The target is dihydrofolate reductase from Cyanophyceae: MTPSIILYIATSLDGYIATADGNVEWLSQFESNEEDYGYATFFESIDGLVMGRTTYDQVLGFGDWVYGEKPCWVCTGRSLQPPRANIFPTNQSPTQLVQMAEAQGIQRLWLVGGAKLAASFREAGLISEFMLSWMPIFLGKGIPLFPSSERTDTLQLVKSQVFASGVIQTHYVQQV

The starting design is a 63-residue minibinder: SELQKILKKLRYEQWSAIMRLRQALKELHGEVTEEDEEFLDEIIEAMIEEMAELQAIVDEAEQ

Structure prediction before any mutation:
Amino acid sequence: MTPSIILYIATSLDGYIATADGNVEWLSQFESNEEDYGYATFFESIDGLVMGRTTYDQVLGFGDWVYGEKPCWVCTGRSLQPPRANIFPTNQSPTQLVQMAEAQGIQRLWLVGGAKLAASFREAGLISEFMLSWMPIFLGKGIPLFPSSERTDTLQLVKSQVFASGVIQTHYVQQV
Amino acid sequence: SELQKILKKLRYEQWSAIMRLRQALKELHGEVTEEDEEFLDEIIEAMIEEMAELQAIVDEAEQ
Repeated sequence: MTPSIILYIATSLDGYIATADGNVEWLSQFESNEEDYGYATFFESIDGLVMGRTTYDQVLGFGDWVYGEKPCWVCTGRSLQPPRANIFPTNQSPTQLVQMAEAQGIQRLWLVGGAKLAASFREAGLISEFMLSWMPIFLGKGIPLFPSSERTDTLQLVKSQVFASGVIQTHYVQQV
Repeated sequence: SELQKILKKLRYEQWSAIMRLRQALKELHGEVTEEDEEFLDEIIEAMIEEMAELQAIVDEAEQ
């Protein structure tokens, strides 16, 4: 059974995931002790994670590992000595990664980011679901979530939700 | 706390500085070379260790 690859990520209203120098501090203004934007339910639903090396390094720079014991593949061609047994460095292509995840019984794989890795999965036609949080802020410039591509995909809206903070979440799936 | 907020802001600022250094290396060499990647990896590892030490100090101070 081919795993679902889910891009679950926040973006500015004008389509950026970070400032040009990779800063995501602007997301902190939307944090709340009372609203998790559905994160707990989403995280329970996934079987594993995949992220690029830059994203991995940024995550470790923010403190404790917050993804528990779920397997996490880190796409890198450089050596990496992970501090946890459930972190797996890999130099496999997106297609090879999906095949390996299927062989391990992974059904739902969270594509954490960053933009470069997400683009490589999208160009290979491998992203099954797009779960996007649209933050009510224009960054003006930065790292685009979806850089220019010759690929066109038609998506089906499954669900949308509006939050008191002005955040809107949209859930699209790839049309068959 | 104010100390936790300051530490969180420092983490963002250090990451931004690393990414600016990466961009500067790309401009200097035309690309980010293998040697540049190894250099950046060493800096990132040092940053992670330093921030963990600072976090422990702040956490202990707030007990």

The site comprises target loop residues A20 to V24, E31, G63 and R78, together with helical residues including E25, R53, T54, D57, Q58 and L60 to F62. Two binder helices face it. All structures, and all gains or losses in binding, are computed rather than measured. Substitutions always refer to the binder.

## Variant 1

Substituting K to R at position 5, E to K at 13, I to T at 44 and A to E at 56 is expected to reduce affinity. No reliable pose emerges. Only I44 had a steady contact, against target D57, but its role cannot be separated from the others.

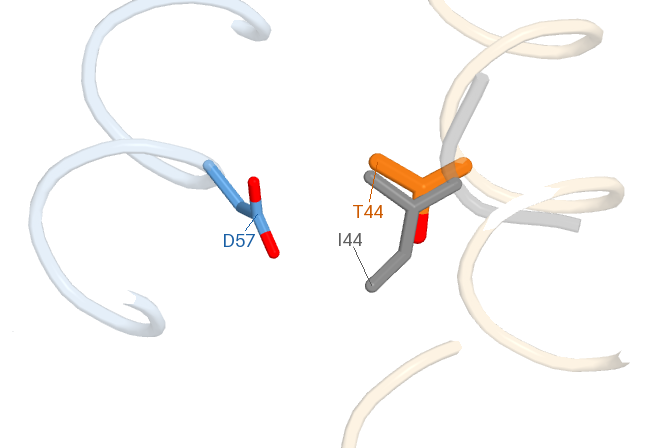
I to T at 44 near target D57, with old side chains gray, new ones orange and target residues blue. In every panel, a dashed line is a polar contact in that particular model; only those that persist from model to model count as bonds in the text.

## Variant 2

With R to K at position 20, D to E at 41 and I to Y at 48, predicted affinity falls sharply. Binder R20 paired with target D21, D41 with target R53 and R78, and I48 touched target L60. The new pose is uncertain; although charges are conserved, altered reach or bulk may spoil the fit.

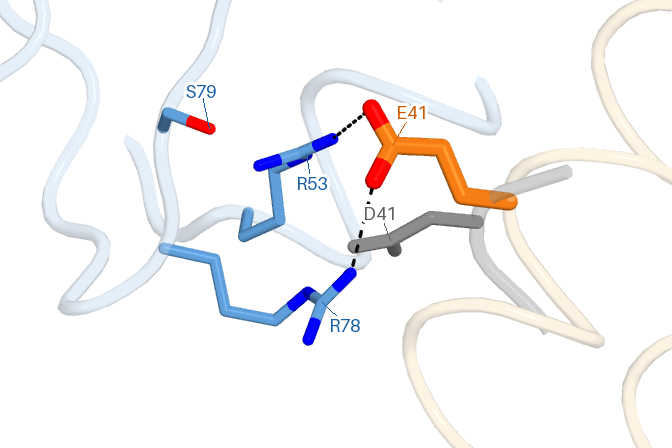
D to E at 41, with target R53, R78 and S79.

## Variant 3

Changing S to N at position 16, M to K at 19 and I to Y at 44 has a strongly negative predicted effect. Binder S16 hydrogen-bonded to target D21 and N23, while M19 lay against target D21 and T54. Crowding or a partly buried charge could explain why the variant cannot be placed reliably.

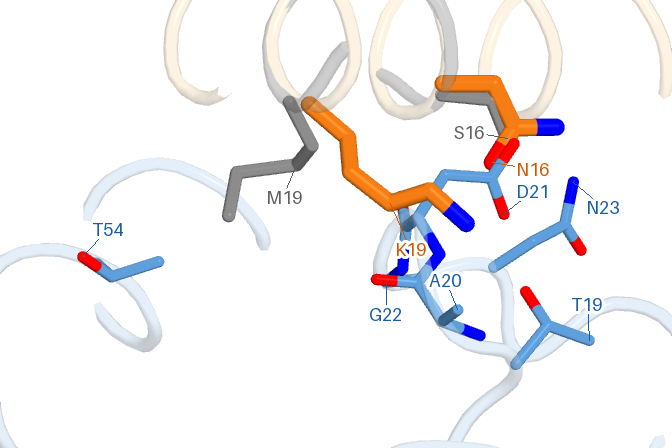
S to N at 16 and M to K at 19, overlaid on the earlier pose near target D21, N23 and T54.

## Variant 4

The pair E to H at position 13 and S to H at 16 is far inferior by the score, and its placement is unresolved. Binder E13 had no steady partner, so suspicion falls on position 16, where a ring may not fit serine's space.

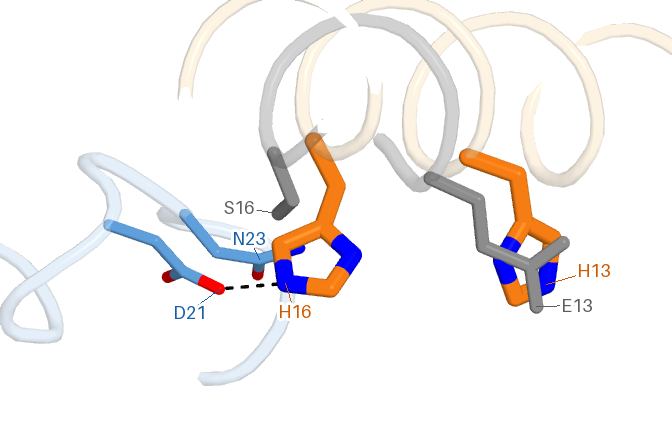
Histidine substitutions at 13 and 16, with target D21 and N23.

## Variant 5

Predicted affinity drops steeply with K to S at position 8, Y to R at 12, D to A at 41 and I to F at 48. No dependable pose results. The substitutions remove the charges that paired with target E31, R53 and R78, and the ring that covered target V24, E25 and F62.

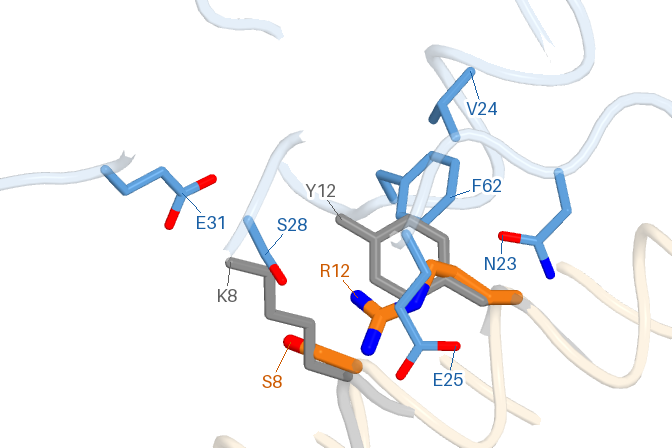
K to S at 8 and Y to R at 12, overlaid on the earlier pose near target V24, E25, E31 and F62.

## Variant 6

Together, R to E at position 11, S to L at 16 and M to L at 47 are expected to reduce affinity greatly. The binding geometry is uncertain. Glutamate cannot replace arginine's hydrogen bond to the target G61 backbone, and leucine lacks the serine hydroxyl.

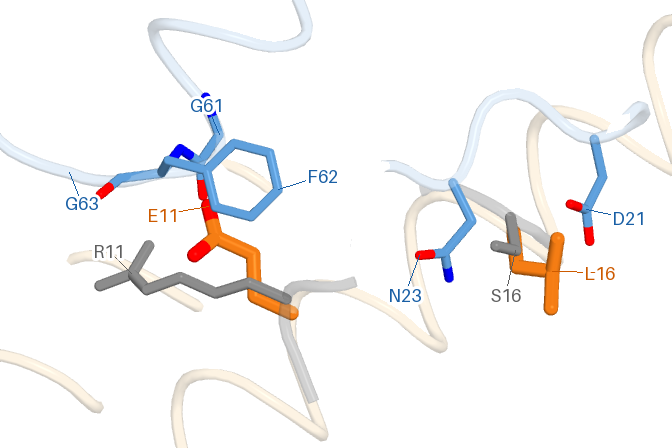
R to E at 11 and S to L at 16, overlaid on the earlier pose near target D21, N23, G61 and F62.

## Variant 7

For E to D at position 38, I to T at 44 and M to W at 47, the predicted effect is positive. Binder M47 only grazed target G61, whereas W47 lies against target Q58, G61 and F62; this broader packing plausibly drives the gain. T44 still touches target D57, and D38 has no steady partner. Binder W15 gains a hydrogen bond to the target G22 backbone, while S16 loses its bond to target D21. This becomes the best design so far.

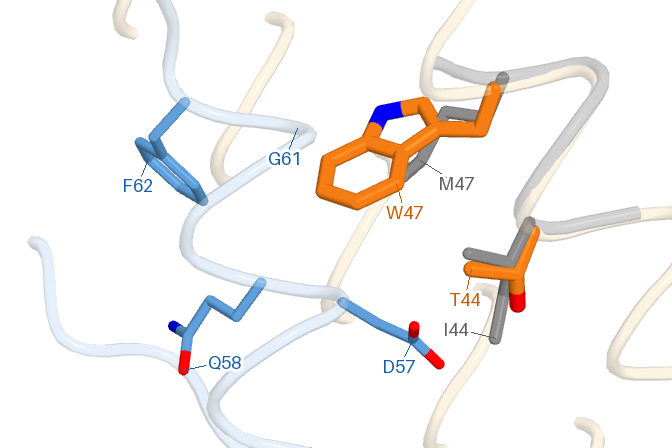
M to W at 47 and I to T at 44, with target D57, Q58, G61 and F62.

## Variant 8

The combination of K to R at position 8, K to S at 9, R to K at 11 and E to R at 37 is inferior by the score. R8 retains the salt bridge to target E31, and K11 bonds to the backbone of target F62 instead of G61. However, salt bridges disappear between binder 9 and target E25, 37 and target R78, and 41 and target R53, suggesting poorer charge matching.

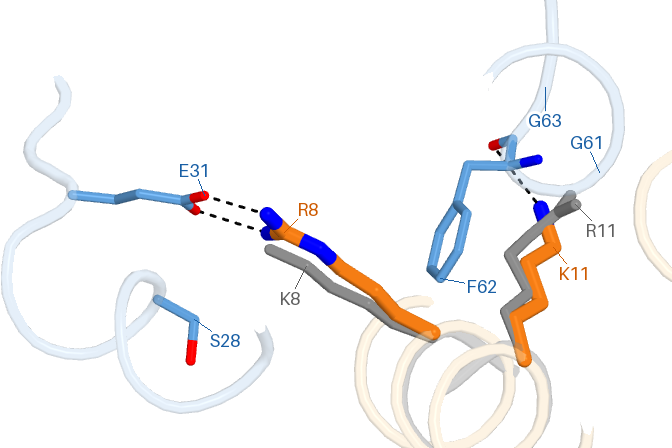
K to R at 8 and R to K at 11, with target E31, G61 and F62.

## Variant 9

With K to L at position 8, E to L at 37, D to N at 41 and T to A at 44, predicted affinity falls sharply. The binder has no well-defined placement, perhaps because its charged partners for target E31, R53 and R78 are neutralized together.

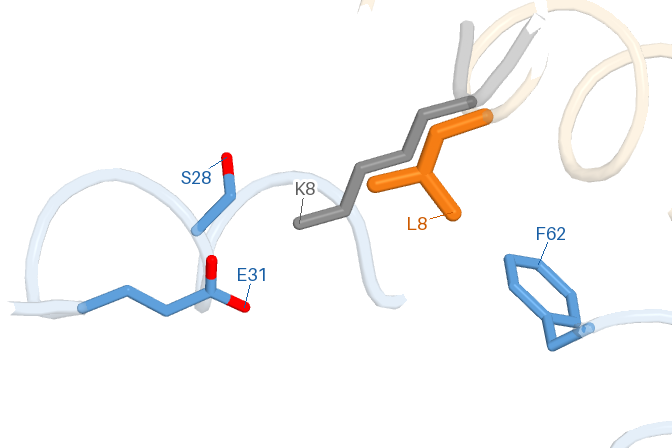
K to L at 8, overlaid on the earlier pose near target S28, E31 and F62.

## Variant 10

Substituting K to L at position 8, S to Y at 16, M to A at 19 and I to L at 48 has a large negative predicted effect. The pose is unreliable. Tyrosine may crowd target D21 and N23, while alanine probably cannot reach target T54.

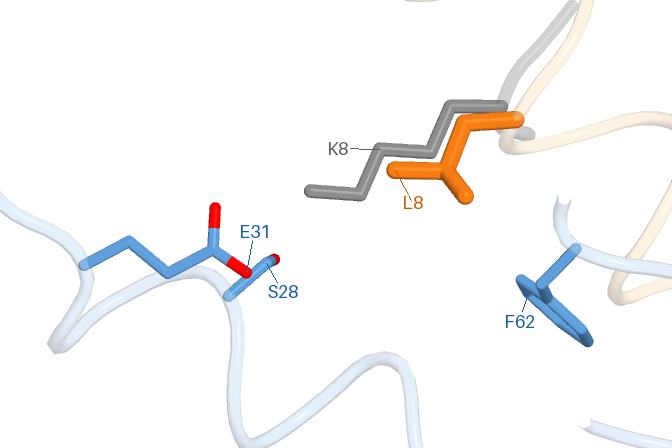
K to L at 8, superimposed on the earlier pose beside target S28, E31 and F62.

## Variant 11

A variant with K to H at position 8, Y to Q at 12, R to K at 20 and I to L at 48 is far inferior by the score. Q12 loses tyrosine's contact with target V24, although L48 still meets target L60. Salt bridges to target D21, E25 and E31 vanish, as do hydrogen bonds to target G22 and N23. New bridges from binder E34 and D38 to target R78 apparently cannot compensate.

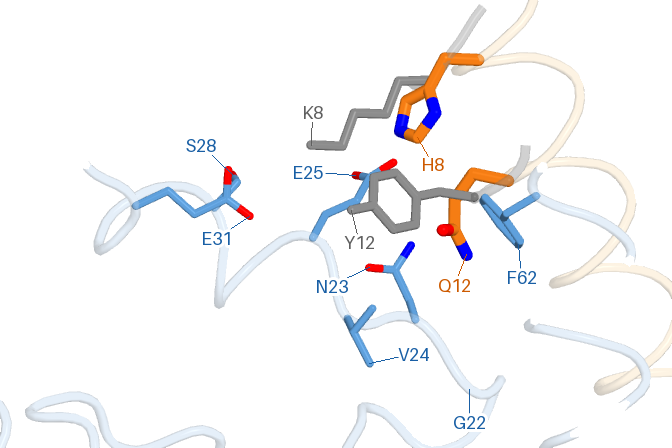
K to H at 8 and Y to Q at 12, with target V24, E25, E31 and F62.

## Variant 12

Changing K to M at position 8, Y to F at 12, S to L at 16 and M to E at 19 is expected to reduce affinity greatly. No trustworthy pose emerges. Leucine cannot hydrogen-bond through its side chain to target N23, and glutamate may repel target D21.

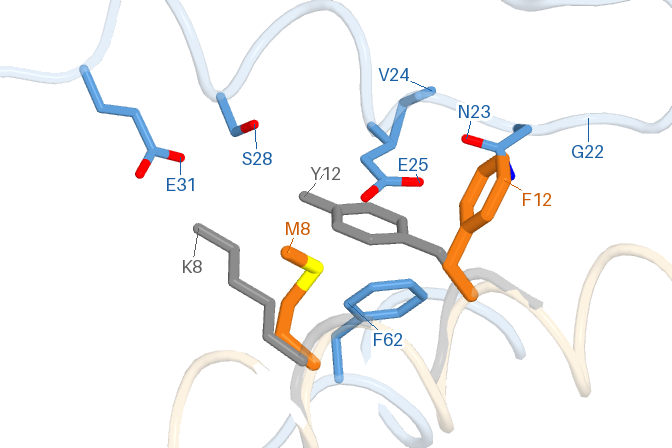
K to M at 8 and Y to F at 12, overlaid on the earlier pose near target V24, E25, E31 and F62.

## Variant 13

Predicted affinity falls steeply with R to L at position 11 and R to V at 20, and the pose is undetermined. Neither hydrophobic side chain can reproduce the arginines' polar bonds to target G61 and D21, so at least one arginine appears important.

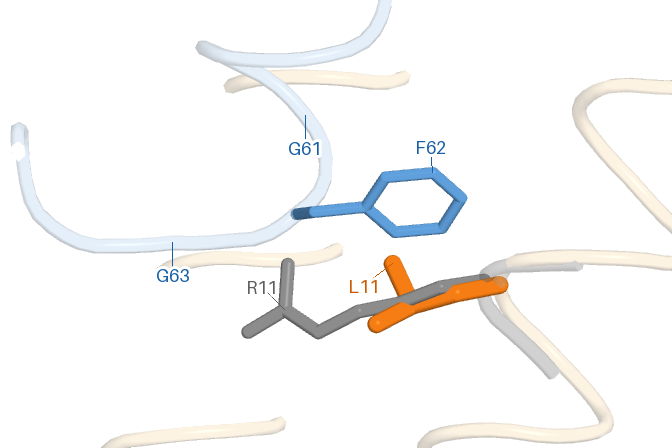
R to L at 11, with target G61, F62 and G63.

## Variant 14

The predicted effect of Q to N at position 4, Y to R at 12 and T to I at 44 is strongly negative. Position 4 stays off the interface, and I44 still contacts target D57. R12 gains a salt bridge to target E31 but leaves target V24, while binder K9 and W15 lose their bonds to target E25 and G22. A ring at 12 may be worth more than an added charge.

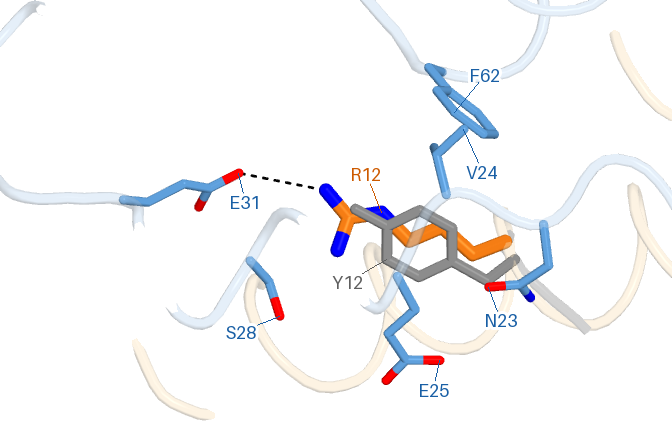
Y to R at 12, with target V24, E25, E31 and F62.

## Variant 15

With K to Q at position 8, Y to F at 12 and T to V at 44, predicted affinity is essentially unchanged. F12 preserves tyrosine's packing and adds target N23, V44 touches target D57, and Q8 trades the bridge to target E31 for contact with target F62. That bridge and both hydroxyls seem dispensable in this combination. Variant 7 remains the best design so far.

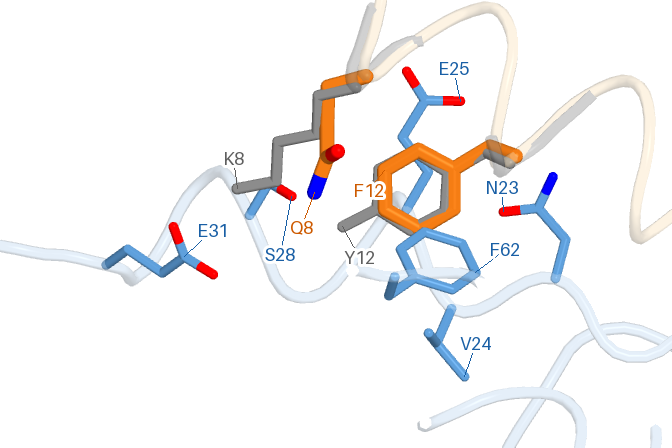
K to Q at 8 and Y to F at 12, with target N23, V24, E25, E31 and F62.

## Variant 16

Substituting L to R at position 10, K to E at 26, V to L at 32 and I to V at 43 is expected to enhance affinity. None contacts the target steadily, so the effect is presumably indirect. Binder Q23 gains a hydrogen bond to the target A20 backbone. At target R78, binder D38 takes over the salt bridge from E37, and an unfavorable approach by binder R22 disappears. All four substitutions are carried forward.

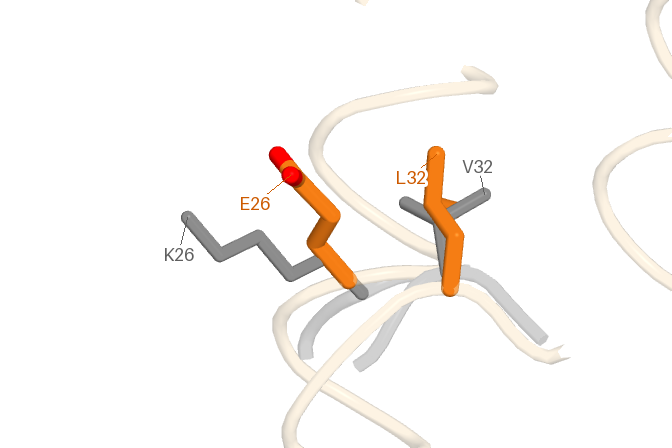
K to E at 26 and V to L at 32, with no target residue close enough to draw.

## Variant 17

With Q to G at position 14 and E to R at 45, predicted affinity rises. Neither position has a steady target contact, and binder W15 loses its hydrogen bond to target G22, so the contacts do not explain the gain. Both substitutions are kept.

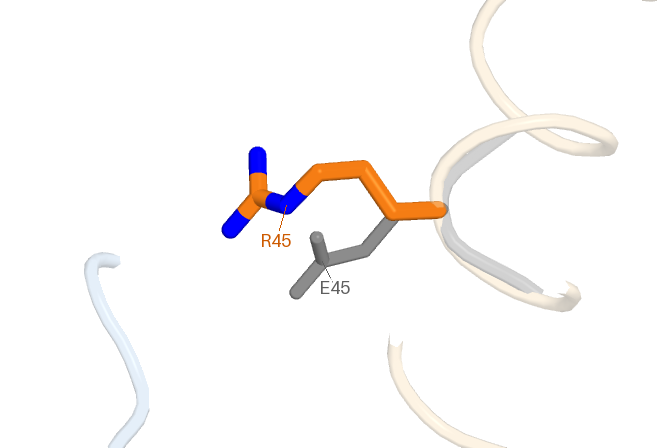
E to R at 45, with no target residue close enough to draw.

## What the predictions favor

The best design overall combines the substitutions of variants 7, 16 and 17. It is far superior to the start by the score and has a confidently modelled interface.

Final sequence: SELQKILKKRRYEGWSAIMRLRQALEELHGELTEEDEDFLDEVTRAWIEEMAELQAIVDEAEQ

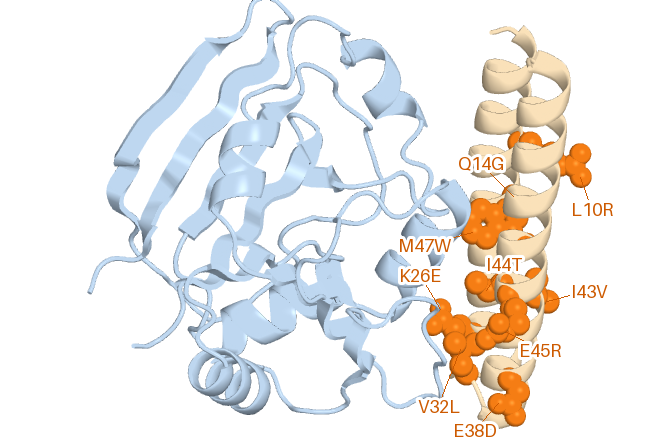
The final complex, with the target pale blue, the binder pale orange and side chains that differ from the start as orange spheres.

On the binder's first helix, the predictions favor K9 and R20 opposite target E25 and D21, R11 at the target G61 backbone, and an aromatic ring at 12 over target V24 and F62. Binder W15 and M19 pack around target T54, while a small, polar S16 bonds to target N23. Position 8 appears more flexible.

On the second helix, they favor acidic D38 and D41 toward target R78, with D41 also reaching target R53. A large aromatic at 47 covers target Q58, G61 and F62, threonine or valine at 44 meets target D57, and I48 rests on target L60.

The changes to avoid are enlarging binder position 16, removing the ring at 12, replacing M19 or the arginines at 11 and 20, and stripping several salt bridges at once. Because every variant combines substitutions, these preferences for individual positions remain inferences.